Designing a minibinder for the flagellar protein FliT

A tryptophan stands out in a greasy patch of methionines and phenylalanine on our target, the flagellar protein FliT from Rhodocyclales. Against this largely helical surface lies a two-helix minibinder of 76 residues. Every structure and binding effect here is computed, not measured.

The target sequence: MPHELEHYETMCRISIMMLEAARQNDWTRLGLLEAEVAGLRDHLQALGEAGKPSELSESQRARKRELIQLMLDHDREIRQHTEPWMASMRRLFAGASIEKNLRKAYGTGH

The starting binder: SKEEKELEKLDKEFLEEFEEILEDLVKKFKKSKDKKDLYDEDDLDHLIKILELPLKRIKFRFLLMKDEKSLNKPPD

Folding the sequences together gives this model.
Amino acid sequence: MPHELEHYETMCRISIMMLEAARQNDWTRLGLLEAEVAGLRDHLQALGEAGKPSELSESQRARKRELIQLMLDHDREIRQHTEPWMASMRRLFAGASIEKNLRKAYGTGH
Amino acid sequence: SKEEKELEKLDKEFLEEFEEILEDLVKKFKKSKDKKDLYDEDDLDHLIKILELPLKRIKFRFLLMKDEKSLNKPPD
């Protein structure tokens, strides 16, 4: 199996684990898995920049296309899970800012 | 496709808004001496990594879309 296709297979496997983490609201694990995928992405870009063309058979190209589509589908659902908690985080930060302003206004620890 | 264009527009708008918000939050937390009583540095670093996640997912998606287009491009 070519190194390029092996990287896509690995990224897809990690993408499934990321979807599971997102479904469980395990944001710490999701962040760790994203760091792994970023490393694979950077390695793929380095391979392309080295100018060594990847020679994939027709079946290997079809598999790569399938893996890309799967990962795009996984990312769509992962995003659906992350958007609600981002809204909650914005509200939490707004609340902390309001509490800080109240402390300044009254001059006491609140 | 129409859905892909709408998603790219949302991703671009999210990137611009999110980067600005993240930079402001990091500056606010690092400069505030009162924040030592509310957050320690490990909690702040963890929060920053979590907040960067949507940005990294958008960049990853753009890579996949670029690769998909490359697979559909006929060689000359």

That tryptophan, W85, meets the binder's I50. Farther along the binder's second helix, R57 forms salt bridges with target E34 and D75, R61 also pairs with D75, and L64 rests against target I68, M71 and L72. Each mutant is compared with the parent sequence, the best binder so far, and replacements always refer to the binder.

What happens with R61L, L63W and L71V? The mutant ranks lower. In the parent sequence, binder R61 pairs with target D75, L63 leans on target R41, and L71 meets target R61, K64 and R65. Leucine cannot keep the salt bridge, but the mutant has no reliable placement, so that explanation is an inference.

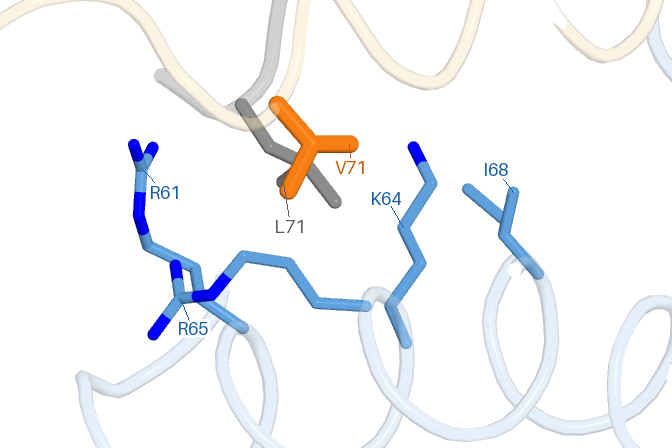
L71V beside target R61, K64 and R65, with the old side chain gray, the new one orange and target residues blue. In every panel, a dashed line is a polar contact in that particular model; the discussion ignores those that don't recur across predictions.

How about L47I, R61W and L63Q? This mutant is predicted to bind worse, and its position is uncertain too. Tryptophan removes the charge facing target D75, while isoleucine reshapes a side chain that lay against target M89 and F93. Any of the replacements could contribute.

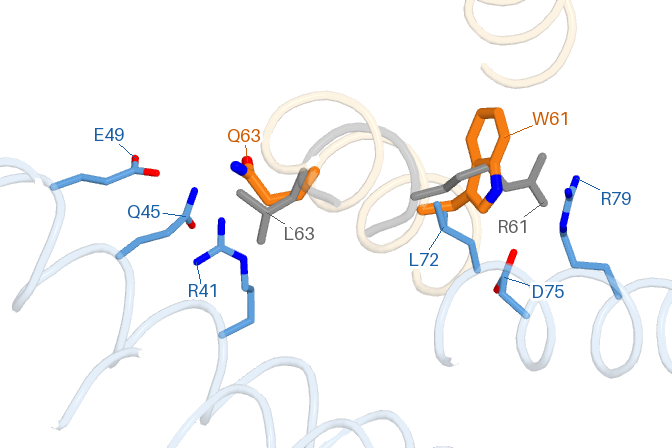
R61W and L63Q near target R41, Q45, D75 and R79.

What do L47Y, R57N and L63V do? They make binding less likely, by the model. No dependable complex emerges, but asparagine is short and neutral, and probably cannot link target E34 and D75 as the binder's R57 does.

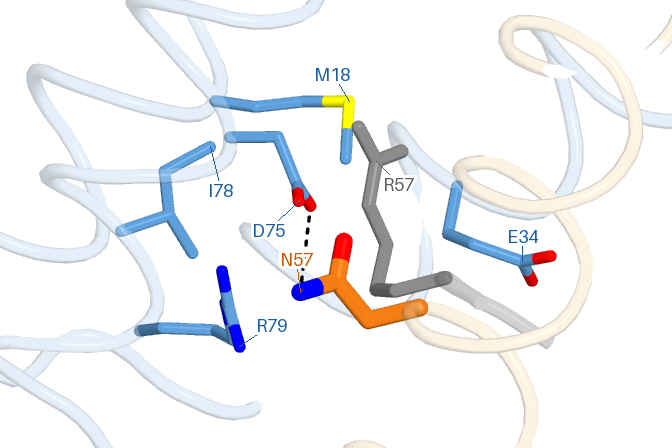
R57N with target M18, E34 and D75.

Suppose we combine R61I and E68M? Affinity is expected to fall. Binder E68 only grazes the target, so losing the salt bridge from R61 to target D75 seems the likelier cause, though there is no trustworthy structure to check.

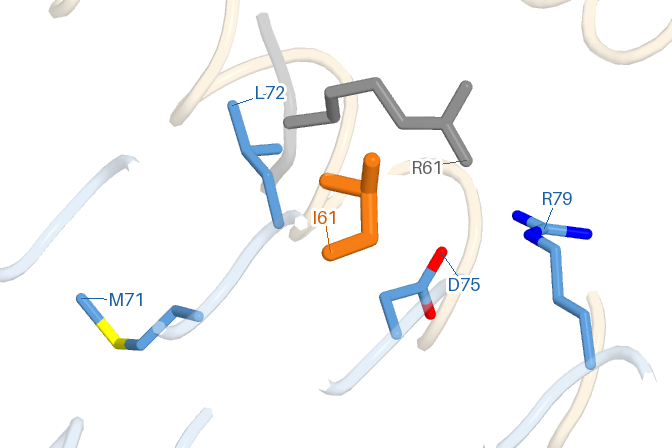
R61I near target L72, D75 and R79.

And Y39W, R57N and M65Y? The mutant ranks lower and cannot be placed with confidence. Binder Y39 and M65 have little or no contact to lose, which points toward R57. Every mutant so far removes an arginine that pairs with target D75, and the starting binder remains the parent sequence.

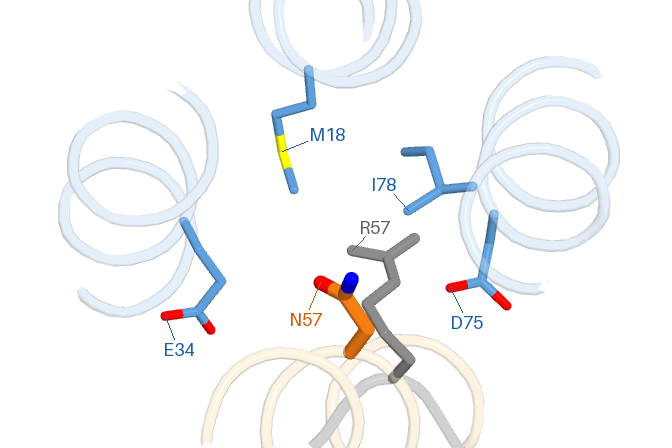
R57N beside target E34, D75 and I78.

What would you expect from P54L with E68L? The pair is predicted to bind better and is carried forward. L54 keeps proline's contact with target M86 and adds T82, while L68 settles against target I68, which glutamate only brushed. Leucine suits these nonpolar contacts, and removing proline may also steady the helix, but we cannot divide the credit.

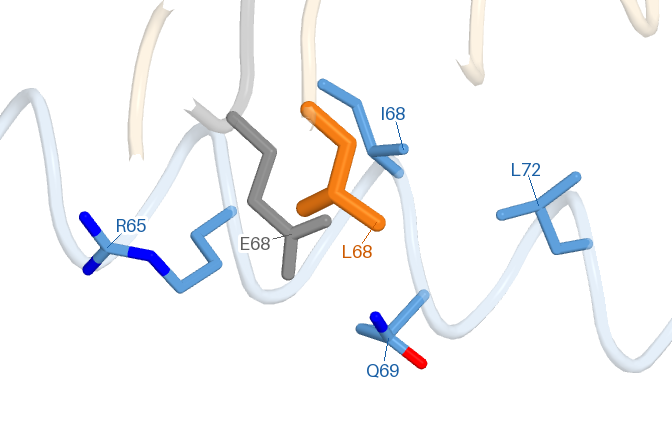
E68L near target I68, Q69 and L72.

Where do F60M and L71P leave us? At about the same rank, so the parent sequence stays. Binder F60 touches target M11 and V37, whereas methionine meets V37, A38 and R41. Proline gives up L71's packing and its backbone hydrogen bonds to target R61 and R65. As the binder shifts, its L25 reaches target F93 and its D67 pairs with target R41, perhaps compensating.

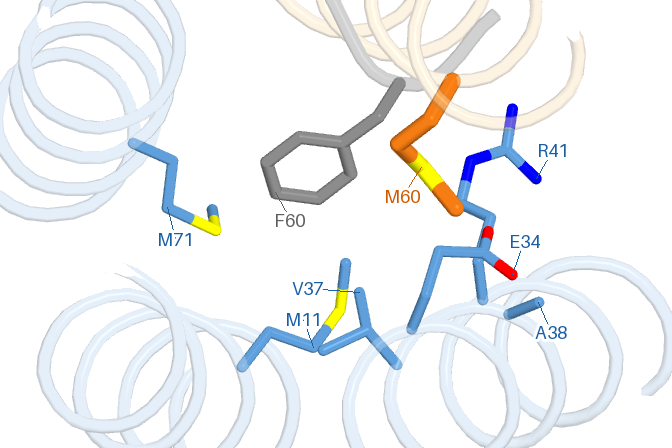
F60M among target M11, V37, A38 and R41.

What follows from H46Y and K59E? Predicted binding hardly changes, and neither is kept. Position 46 trades a glancing touch on target W85 for equally light ones on W27 and T28. Position 59 has no lasting contact with either charge, which may explain its tolerance.

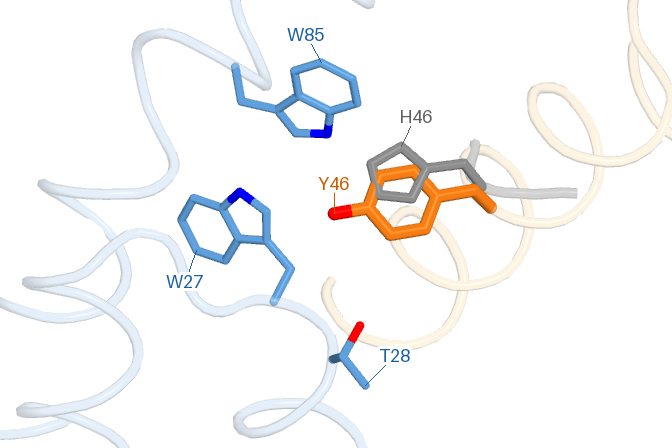
H46Y near target W27, T28 and W85.

How do K35Q and D40L fare? They are expected to enhance affinity, and both enter the parent sequence. Position 35 stays off the interface, and L40 only skims target L102 and R103, so these contacts explain little. The binder moves, however, bringing its first-helix F14 against target M89 and its F18 against target M89 and R90. That added packing may account for the gain.

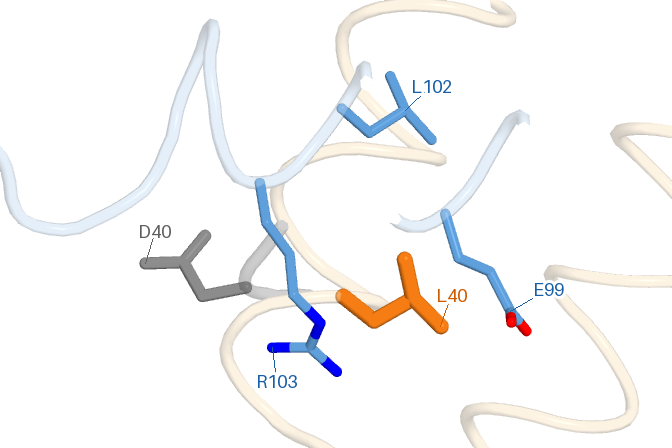
D40L with target E99, L102 and R103.

Now what of F18I with L40A? This mutant is less likely to bind, by the model. The binder's F18 ring spans target M89, R90 and F93, while isoleucine merely grazes M86, and alanine loses L40's light contact. The binder shifts, and its F14, I21 and K28 lose packing too. The broad ring may help seat the first helix.

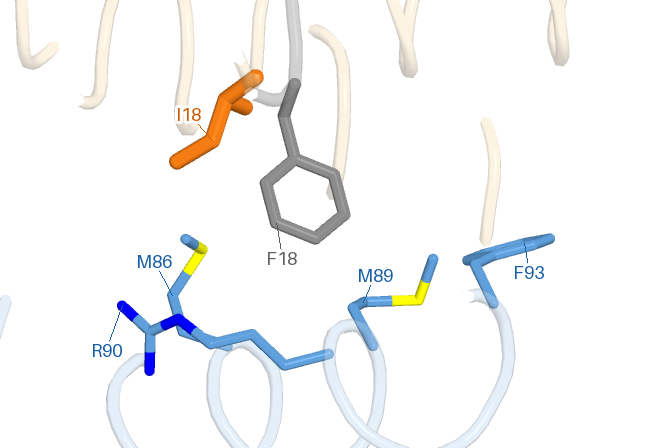
F18I beside target M86, M89, R90 and F93.

What if we make L44F and L64R? Predicted binding is far worse. Phenylalanine loses L44's contact with target L102. R64 still reaches target I68 and L72 but loses M71, and a charge probably sits poorly in that hydrophobic patch. Binder F14 and F18 also slip off target M89 as the complex rearranges.

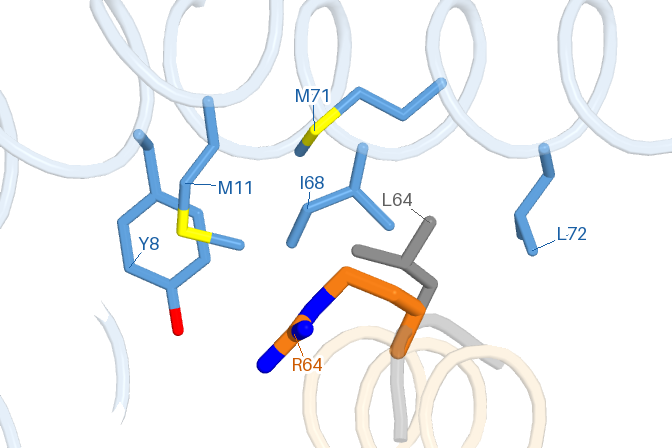
L64R among target I68, M71 and L72.

How does the combination F14Q, E17D and F60Y compare? It ranks lower. Glutamine loses F14's packing against target M86 and M89, and the shorter aspartate loses E17's salt bridge to target R90. Y60 keeps the old contacts and adds target M71, but the binder shifts and its F18 loses packing, suggesting that the cost lies in the first helix.

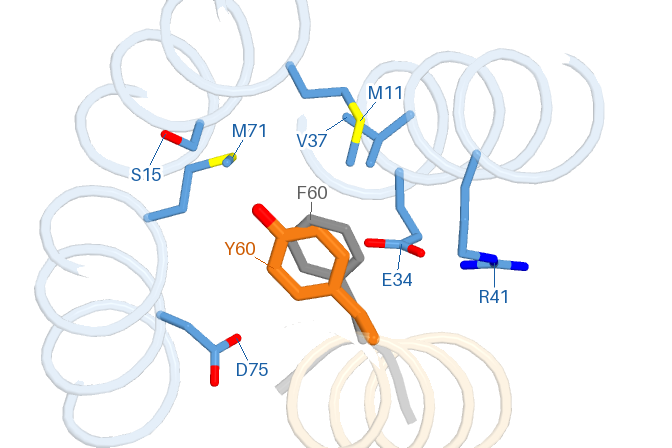
F60Y near target M11, V37 and M71.

What is your guess for E41L, L63F and N72D? The mutant is predicted to bind better and becomes the parent sequence. F63 keeps leucine's contact with target R41 and extends to Q45. D72 turns a hydrogen bond with target R65 into a salt bridge, and binder D67 gains packing against target I68. L41 makes no stable contact, so the larger ring and the matched charges are the more plausible contributors.

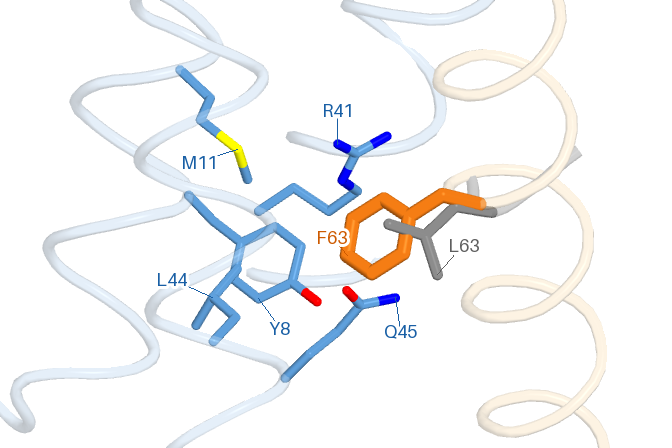
L63F beside target R41, L44 and Q45.

What comes of I21L, R61N and M65W? Together they are expected to reduce affinity. L21 still meets target F93, and W65 lies more fully against target L72. N61 offers target D75 a hydrogen bond in place of a salt bridge, while a shift pulls binder F14 and F18 off target M89. The added packing apparently cannot repay those losses.

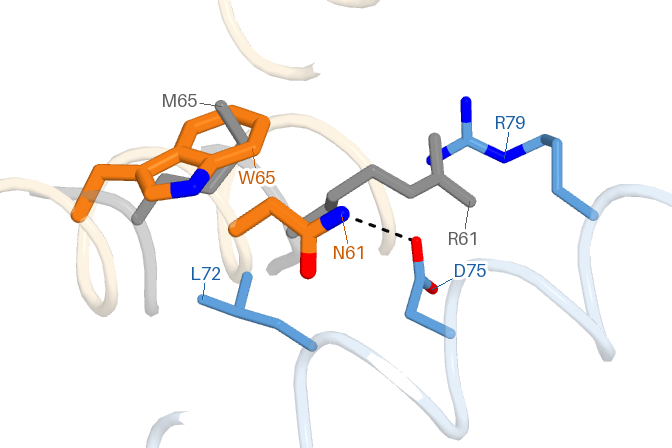
R61N and M65W near target L72, D75 and R79.

And if the replacements are E13D and L51Y? The mutant ranks far lower. Binder E13 has only a faint contact with target R90 to lose, but L51 sits against target M89, and tyrosine holds no contact there. Its bulkier, more polar ring may not fit, which would explain why the binder moves and its F18 leaves target R90 and F93.

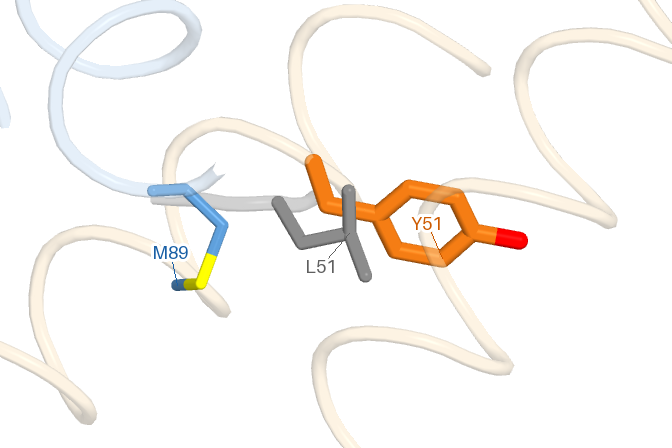
L51Y with target M89.

What should F14L, H46Q and P74A do? By the model, they make binding less likely. L14 keeps target M86 but exchanges M89 for R90, and glutamine loses H46's packing against target W85. Binder F18 and L47 also lose target F93. Position 74, in a loop, has no regular partner either way, so the lost rings are the likelier cause.

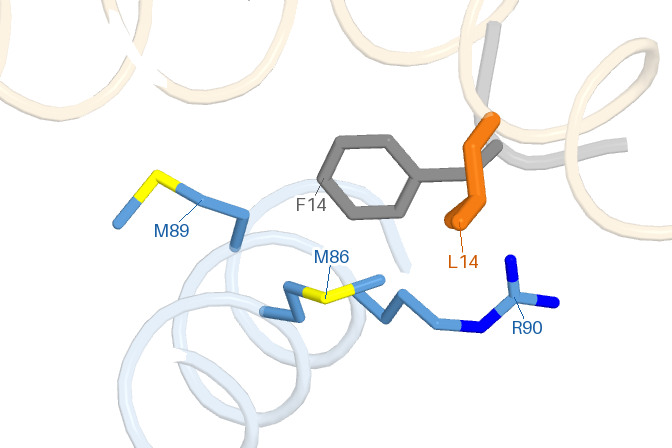
F14L near target M86, M89 and R90.

What about F14L alongside E17S and K28R? This mutant is predicted to bind far worse. L14 retains only target M86, serine loses the salt bridge to target R90, and R28 scarcely reaches target E99, with which lysine paired. Binder F18 loses packing as well. Notice that keeping a charge need not keep its salt bridge.

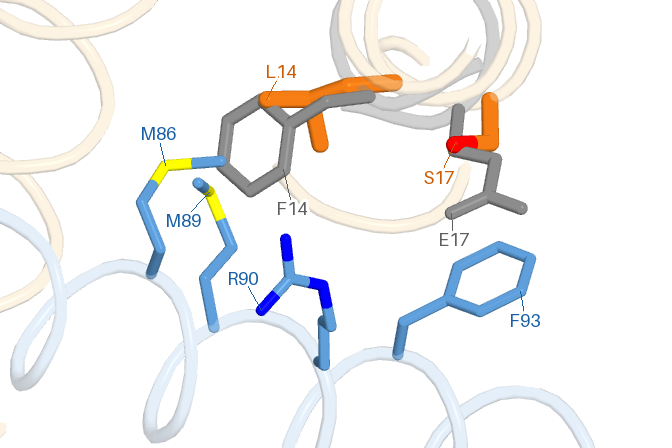
F14L and E17S beside target M86, M89, R90 and F93.

Where do D24K, Y39E and L68I land? The mutant ranks higher and becomes the parent sequence. Isoleucine keeps the contact with target I68 and adds target R65. K24 has no consistent partner, and position 39 trades a light touch on target R103 for one on T108. Elsewhere, binder E8 and D11 gain salt bridges to target R79 and R90 respectively, although binder L25 and L47 lose target F93. The benefit may therefore be partly indirect.

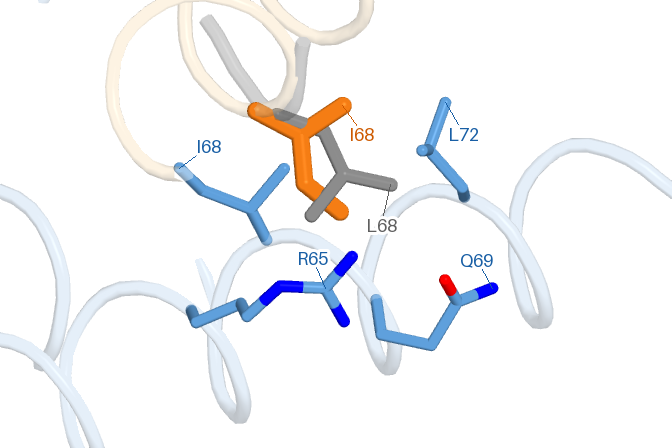
L68I near target R65, I68 and Q69.

What happens with F18I, R61K and L71V? They are expected to reduce affinity greatly, and none is kept. I18 holds target M89 and F93 but loses L92 and I98. K61 loses the salt bridge to target D75 while staying near the like charge of target R79. V71 loses its packing and backbone hydrogen bond with target R61. Each replacement looks conservative, yet each removes contacts, and the losses may add up.

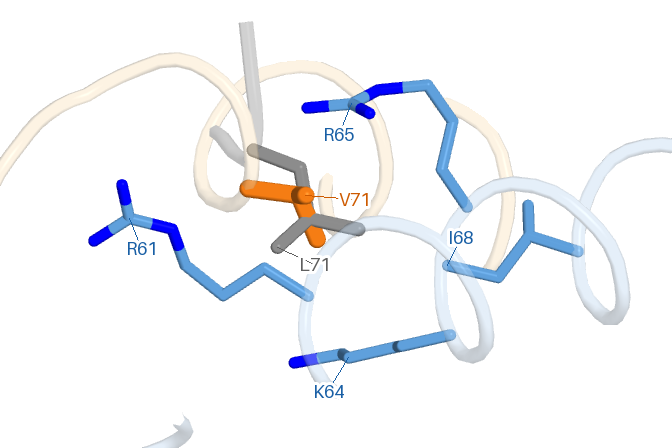
L71V with target R61, K64 and R65.

The best design overall carries D24K, K35Q, Y39E, D40L, E41L, P54L, L63F, E68I and N72D. It ranks far higher than the start, and its interface is predicted with confidence.

Its sequence: SKEEKELEKLDKEFLEEFEEILEKLVKKFKKSKDQKDLELLDDLDHLIKILELLLKRIKFRFFLMKDIKSLDKPPD

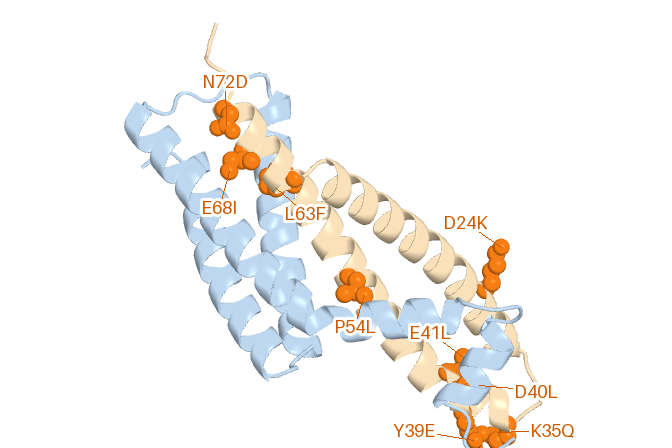
The final complex, with the target pale blue, the binder pale orange and side chains that differ from the start as orange spheres.

So what does FliT want from a binder? The predictions favor arginines at binder positions 57 and 61, facing the acidic patch of target E34 and D75. Around them they favor nonpolar side chains: I50 against target W85, L51 and L54 against target M89, and L64 against target I68, M71 and L72. Toward the end of that helix, the favored combination has phenylalanine at 63, leucine or isoleucine at 68, and aspartate at 72 opposite target R65.

On the first helix, the predictions favor phenylalanines at 14 and 18 over target M89 and F93, with acidic residues facing target R79 and R90 and lysine at 28 facing target E99. They disfavor mutants that replace either central arginine, shrink those phenylalanines, put tyrosine at 51 or bring a charge to 64. Because the replacements come in groups, each single-position preference remains an inference.